# Mutations in a minibinder against UPF0235 protein CL725_06250

The target was the UPF0235 protein CL725_06250 from Chloroflexota.

Target sequence: MANKPQDSCTLKVRVQPKASRNQVDGFEDGTLRLRVTAPPAEGKANAGVIALMAKTLGVSKSRLEIVRGHGSRDKVVSIDTLTEQEARRRIDAVAKD

The starting binder was a helical miniprotein of 94 residues.

Starting sequence: SRRARAERALQRAYALAQGEPPDALTAAQVVRQVFRRNPDRDLSLRDAARELERYFREDIRRSYLKDDPDEYREALAYYERIFARLRRRVAAAE

Predicted complex (target, then binder):
């Protein structure tokens, strides 16, 4: 009956590459909007997304994985051992409105 | 093992596709995603390169084609240059 708490989650992410600074913009329509300075190409934007999210969430980079959208601005990122509710709380705490 | 060889072939192909050394963590993540689509294959470098191209083409198509065909076209044109570099470097490595 009672399930153990969900220990991980996924978030939909929309990325603006080649931005002037790394920035968490916050959630819009259920999608986390991020800016990264890295160019879109050659995996650099992906590394920038992981670095920014790790910093924002206070977790190691190894707990984050882009599971869909490696070549796209629209990505799905899994977060190991952090609930969606807690991830959203941490993101909202730093988001720039 | 066959799995380890396939993963090394994909790692090598991904590195050849990059214009510079890739970030190790995110490269490993791409390799795992591509490998999941090919779980029992022993992959040559050439086969690994083809699977990377297929993975990214599918990823871009799924992300853009229906909802933003202009962005699809731009993203694909960008990645076609990367794929051409990958094919050249694979050929040079044979």
């Amino acid at each position: 009956m009672a399930n153990k708490p969900q220990d991980s989650c996924t978030l939909k992410v929309r990325v603006q590459p080649k931005a002037s600074r790394n920035q968490v913009d916050g959630f819009e329509d259920g999608t986390l909007r991020l800016r990264v300075t890295a160019p879109p190409a050659e995996g650099k934007a992906n590394a920038g997304v992981i670095a920014l999210m790790a910093k924002t969430l206070g977790v190691s980079k190894s707990r984050l994985e882009i599971v869909r959208g490696h070549g796209s601005r629209d990505k799905v990122v899994s977060i190991d051992t952090l609930t969606e509710q807690e991830a959203r709380r941490r993101i909202d705490a730093v988001a720039k409105d | 093992s066959r799995r380890a060889r396939a993963e090394r072939a994909l790692q090598r192909a991904y590195a050849l596709a990059q214009g510079e050394p890739p970030d190790a963590l995110t490269a490993a993540q791409v390799v795992r995603q591509v490998f999941r689509r090919n779980p029992d294959r022993d992959l040559s470098l050439r086969d690994a390169a083809r699977e990377l191209e297929r993975y990214f083409r599918e990823d871009i198509r799924r992300s853009y084609l229906k909802d933003d065909p202009d962005e699809y076209r731009e993203a694909l044109a960008y990645y076609e240059r990367i794929f051409a570099r990958l094919r050249r470097r694979v050929a040079a490595a044979e």

The site on the target comprised the P40–G43 loop, the L64–R68 strand, the G69–R73 loop and several nearby helical residues. All structures and binding outcomes described here were computed rather than measured. Each mutant was made from the best binder so far, called the template.

## S63D

The S63D mutant was built from the starting design and was predicted to bind about equally well. The starting design had no reliable placement on the target. In the mutant, D63 in helix 3 lay against target S72 but near the like charge of target D74, which may have offset any benefit. The template was unchanged.

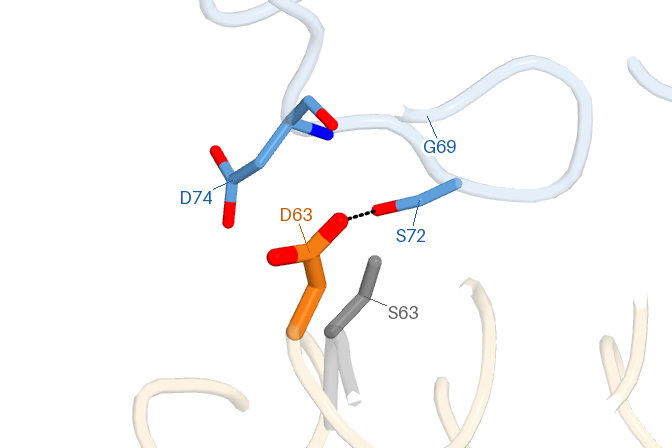
S63D, with the old side chain in gray, the new one in orange and target G69, S72 and D74 in blue. These views use one predicted model apiece and draw its polar contacts as dashes; the discussion ignores those that don't recur across predictions.

## T26S, V30A and A75V

With T26S and V30A in helix 2 and A75V in helix 4, the binder's predicted hold loosened. Neither design could be placed reliably, so contacts offered no explanation. The mutations were dropped.

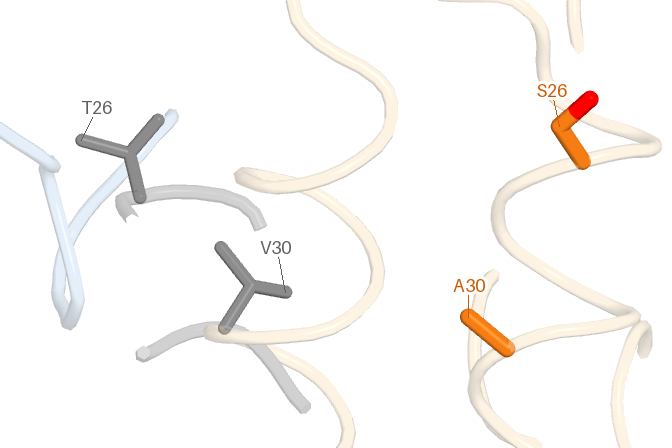
T26S and V30A, with the old binder laid onto the new pose and no target residue near enough to draw.

## D59H

By the model's reckoning, the D59H mutant was a weaker binder than the template. An acid in helix 3 became a largely neutral ring, but without a dependable pose for either design, the cause remained unclear. D59 was retained.

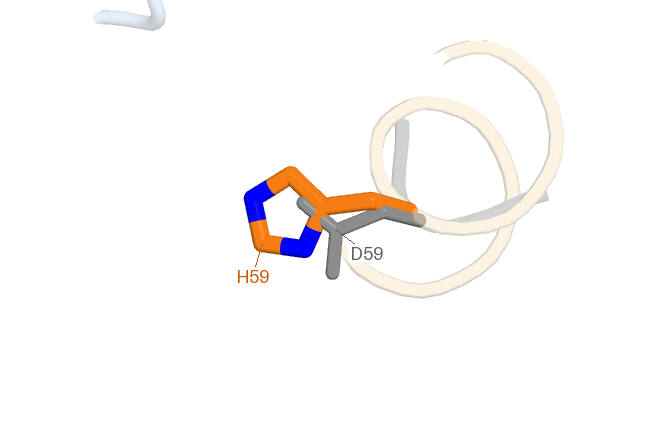
D59H, with the old binder superposed on the new pose and no target residue within drawing range.

## Y78Q

For the Y78Q mutant, binding was expected to be far stronger than the template's. The binder now adopted a defined pose, although Q78 in helix 4 made no persistent contact with the target. Removing the bulky aromatic ring may have let the helices settle against the site, but direct contacts did not explain the gain. This mutant became the template.

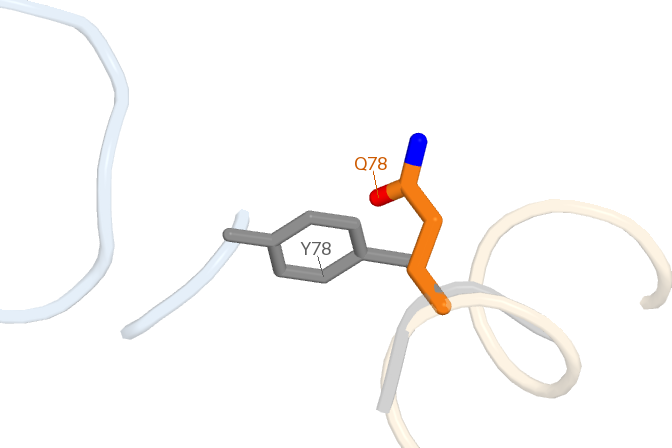
Y78Q, with the old binder laid onto the new pose and no target residue close enough to show.

## S63D on the Y78Q template

The S63D mutant was rebuilt from the new template and was predicted to be the weaker binder. S63 had hydrogen-bonded to the backbone of target G69, whereas D63 touched and hydrogen-bonded to target S72. Other contacts rearranged, with binder Q33 losing its bonds to target I66 and H70. Aspartate cannot donate a hydrogen bond as serine does, which may have prompted the change. S63 was kept.

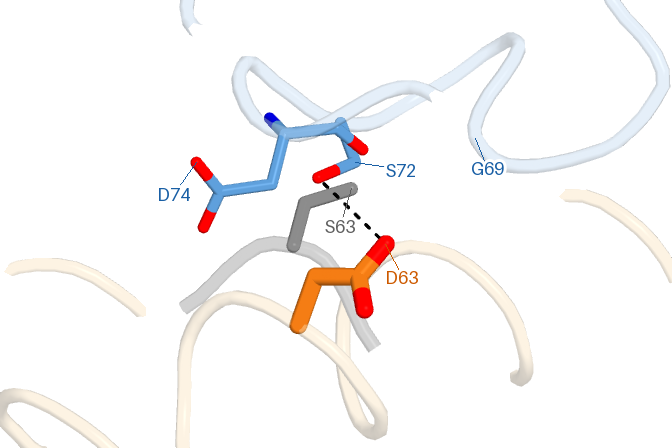
S63D beside target G69, S72 and D74, with the old binder laid onto the new pose.

## Q29H

With Q29H present, the modelled hold on the target loosened sharply. Q29 in helix 2 had hydrogen-bonded to the backbone of target L64 and rested against target E65, while the mutant lacked a reliable pose. In this template, the stiffer ring may have been unable to meet the strand as glutamine did. The mutation was set aside.

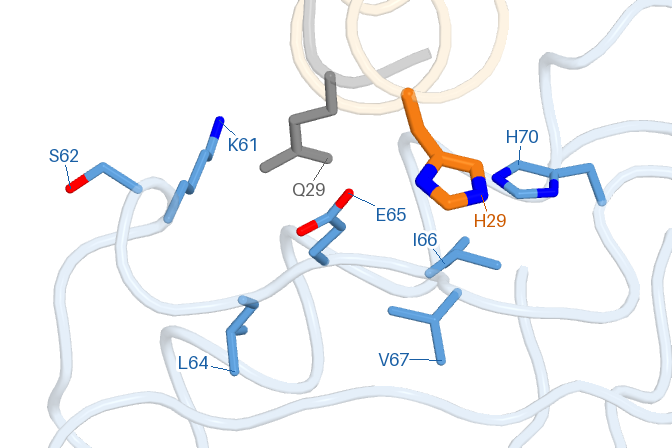
Q29H with target K61, S62, L64 to V67 and H70.

## V30Y, R62L and Y79N

The model rated the mutant combining V30Y, R62L and Y79N a far weaker binder than the template. Binder V30 had only grazed target H70, R62 in helix 3 had lain against target R68, and Y79 in helix 4 had contacted target G71 and bonded to its backbone. The mutant had no settled pose and was discarded. Crowding at position 30 or the loss of either larger side chain could have been responsible.

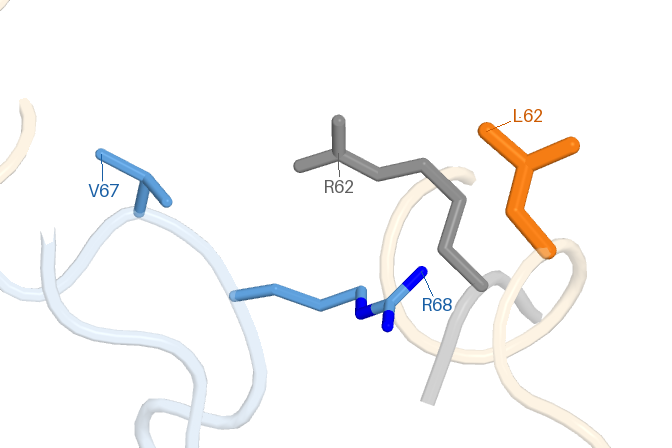
R62L near target V67 and R68, with the mutant laid onto the template's pose.

## D23E, Q33S and I82R

For the mutant carrying D23E, Q33S and I82R, expected binding fell far below the template's. Binder loop residue D23 had touched target A47, and I82 in helix 4 had touched target E42. Q33 in helix 2 had hydrogen-bonded to target E65, H70 and the I66 backbone. Serine was probably too short to span those partners, but the mutant's loss of a defined pose could not be assigned to one mutation. None was kept.

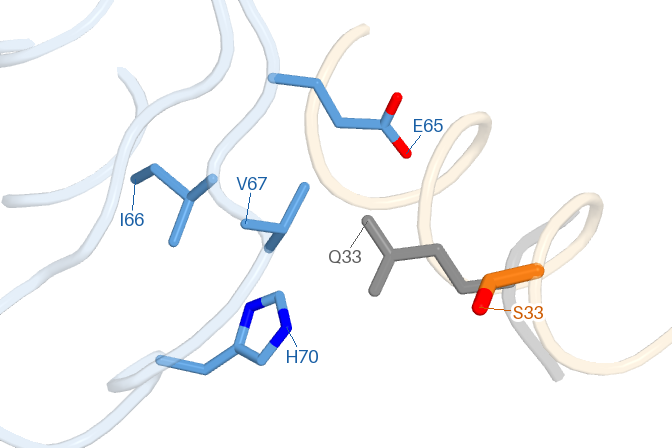
Q33S among target E65, I66, V67 and H70, with the mutant superposed on the template's pose.

## D23E and R62N

The D23E and R62N mutant, built from the same template, was predicted to be much the weaker binder. It lengthened the acid beside target A47 and shortened the side chain that had met target R68, and no trustworthy pose remained. Either change could have done the damage, and both were dropped.

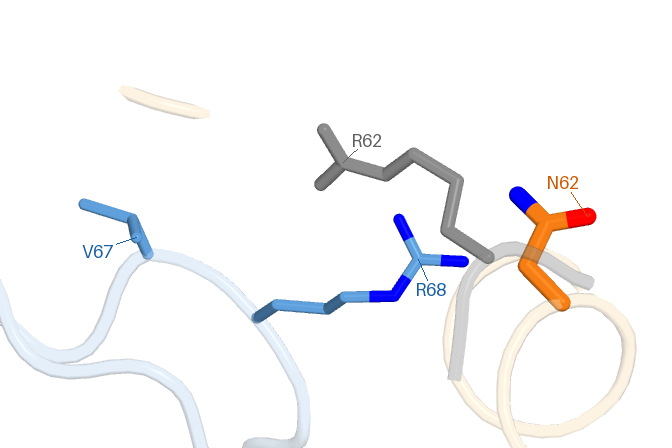
R62N with target V67 and R68.

## L16R, R36Q and R81A

With L16R, R36Q and R81A present, the predicted hold tightened. These positions, in helices 1, 2 and 4 respectively, made no lasting target contact before or after, but the pose shifted. Binder V30 settled against target H70, and binder Y55 bonded to the backbone of target G69 and H70. Binder D23 left target A47, while binder Q33 and D59 lost hydrogen bonds to target H70 and G69, respectively. The benefit appeared indirect and could not be traced to one mutation. All three entered the template.

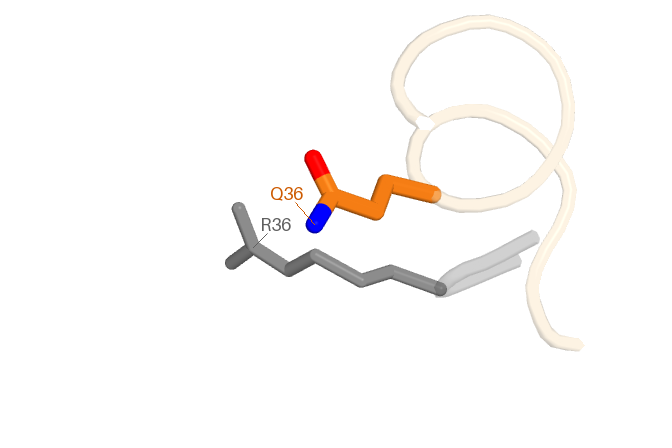
R36Q, with no target residue near enough to draw.

## Q29H and V30A

By the model's reckoning, the mutant pairing Q29H with V30A was a stronger binder than the template. H29 preserved glutamine's contacts with target E65 and the L64 backbone. It also reached target I50, bonded to the backbone of target I66, and used its own backbone to bond to target H70. A30, like valine, lay against target H70. Binder Q33 traded its bonds to the target strand for one to target H70.

Because Q29H alone had scored poorly, the smaller neighbor may have made room for the ring. However, the template had also changed in between, so this was not isolated. Both mutations were carried forward.

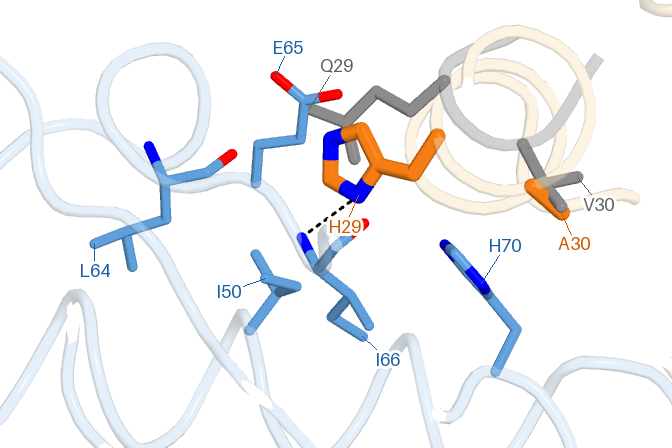
Q29H and V30A with target I50, L64, E65, I66 and H70.

## A75V

For the A75V mutant, binding was expected to be stronger than the template's. A75 in helix 4 had made no consistent target contact, whereas valine reached target P40. Its extra methyl groups probably supplied nonpolar packing against the proline ring. Previously part of an unfavorable combination, A75V helped on its own here and joined the template.

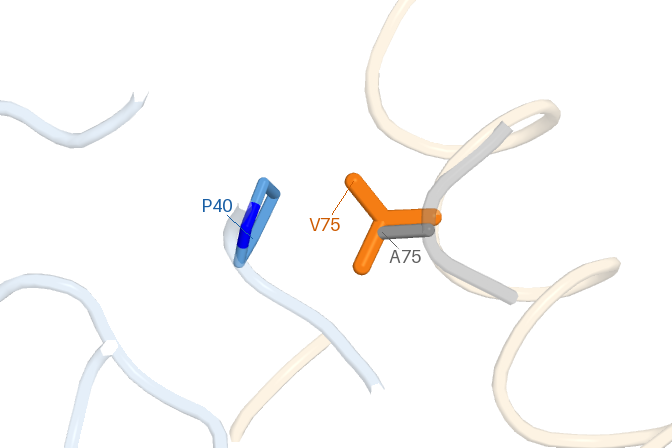
A75V with target P40.

## D23E and S63Y

The D23E and S63Y mutant was built from this template and was predicted to be by far the weaker binder. Binder D23 had touched target A47, while S63 had nestled against target S72 and hydrogen-bonded with target R73. The mutant could not be placed reliably and was rejected. Tyrosine may have been too large for this spot, although D23E, never tested alone, could also have contributed.

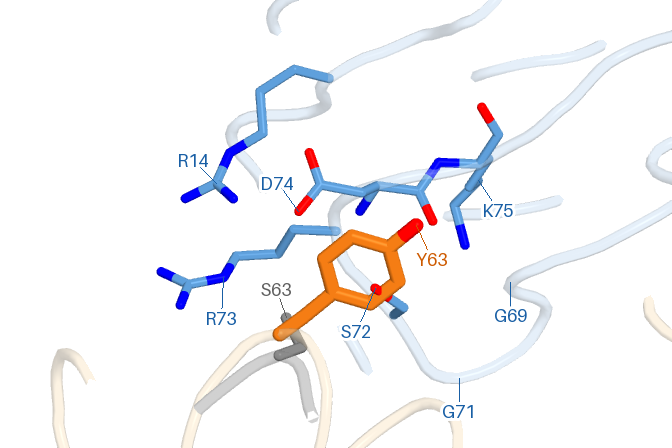
S63Y near target R14, G69 and G71 to K75, with the mutant laid onto the template's pose.

## D59L

With D59L present, the computed hold loosened greatly. D59 in helix 3 had fitted against target G69, G71 and S72 and hydrogen-bonded to the backbone of target H70 and G71. Leucine has a similar branched shape but no side-chain acceptors, which probably explained why the mutant lost its defined pose. D59 stayed.

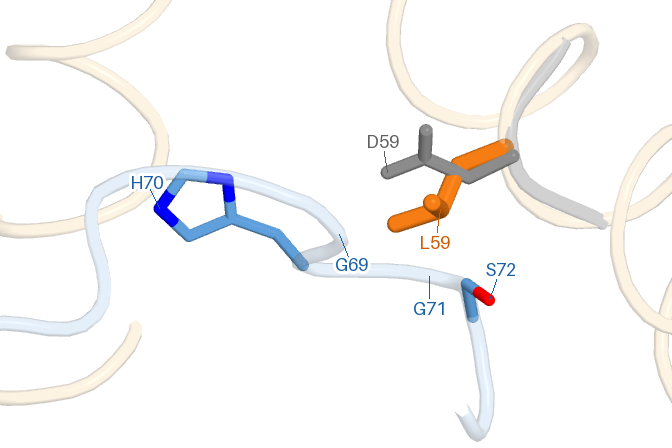
D59L beside target G69 to S72, with the mutant superposed on the template's pose.

## F56Q and I60Q

The model judged the F56Q and I60Q mutant a much weaker binder than the template. In helix 3, F56 had covered target H70 and G71, and I60 had also met target G71. With polar glutamines there, the pose became uncertain, perhaps through lost nonpolar contact or a less stable helical bundle. Their separate effects were unknown, and neither was kept.

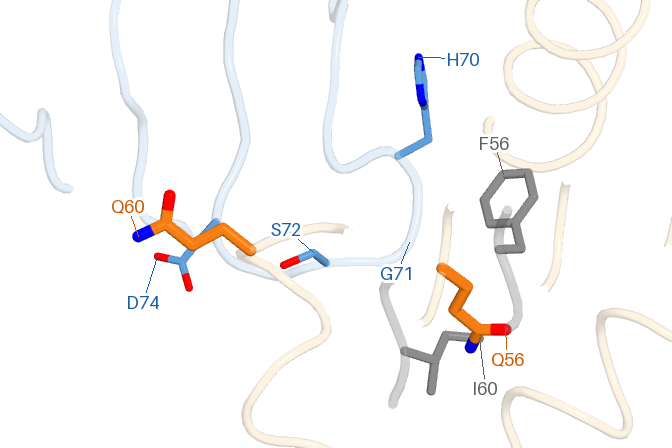
F56Q and I60Q near target H70, G71, S72 and D74, with the mutant laid onto the template's pose.

## R32W

For the R32W mutant, binding was expected to be far weaker than the template's. R32 in helix 2 had lain along target E65 and formed a salt bridge with it. The bulky, neutral tryptophan could not supply that charge pairing, a likely reason why no dependable pose emerged. R32 was retained.

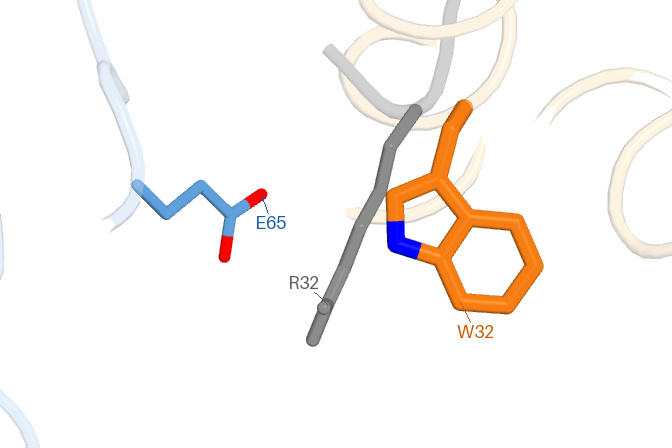
R32W with target E65.

## D59Y

The D59Y mutant, made from the same template, was predicted to be much the weaker binder. It removed the carboxylate that had bonded to the backbone of target H70 and G71, and its placement was unresolved. Together with the histidine and leucine results, this suggested that the position favored a compact hydrogen-bond acceptor. The template stood.

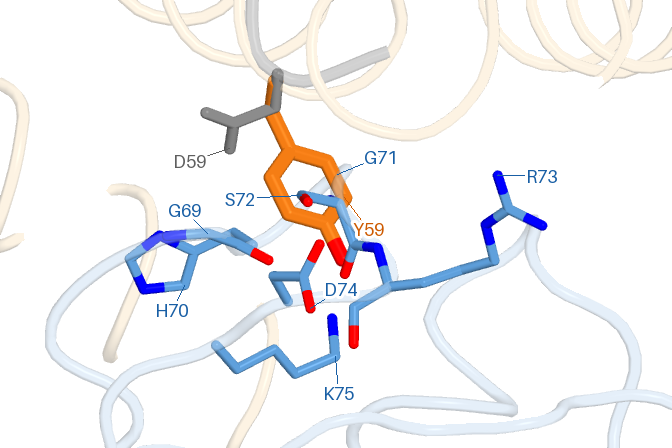
D59Y beside target G69 to K75, with the mutant laid onto the template's pose.

## The final design and the target's preferences

The best design carried L16R, Q29H, V30A, R36Q, A75V, Y78Q and R81A. It had a confidently modelled interface and was predicted to bind far better than the starting design.

Final sequence: SRRARAERALQRAYARAQGEPPDALTAAHAVRQVFQRNPDRDLSLRDAARELERYFREDIRRSYLKDDPDEYREVLAQYEAIFARLRRRVAAAE

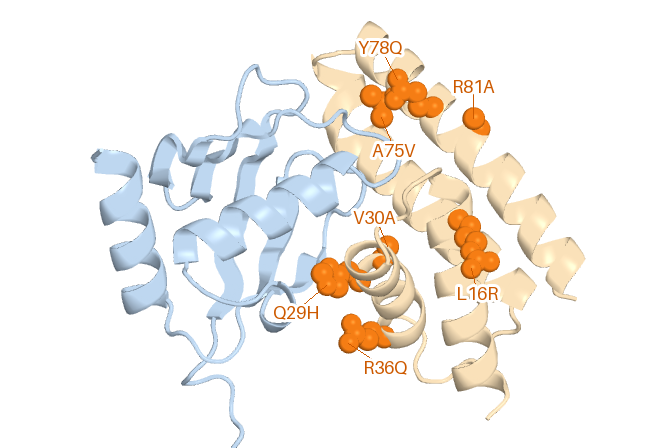
The final complex, with the target in pale blue, the binder in pale orange and side chains that differ from the start as orange spheres.

Along the target strand, the predictions favored a positive charge at binder position 32, opposite target E65, and a side chain at position 29 that bonded to the target backbone. Histidine served there only in the later template, with alanine at position 30.

At the target's G69–R73 loop, they favored compact hydrogen-bonding residues, binder D59 and S63, beside nonpolar F56 and I60. Binder Q33 bonded to target H70, and binder D68 paired with target R73. At target P40–E42, they favored valine over alanine at binder position 75 and glutamine over tyrosine at 78, which finally touched target A41, alongside binder Y79 and I82.

The predictions argued against hydrophobic or aromatic replacements for binder D59, tryptophan at 32, and an acid at 63. Combinations that made binder positions 56 and 60 polar, shortened Q33 or R62, or included D23E also fared badly, although the responsible mutations were not isolated.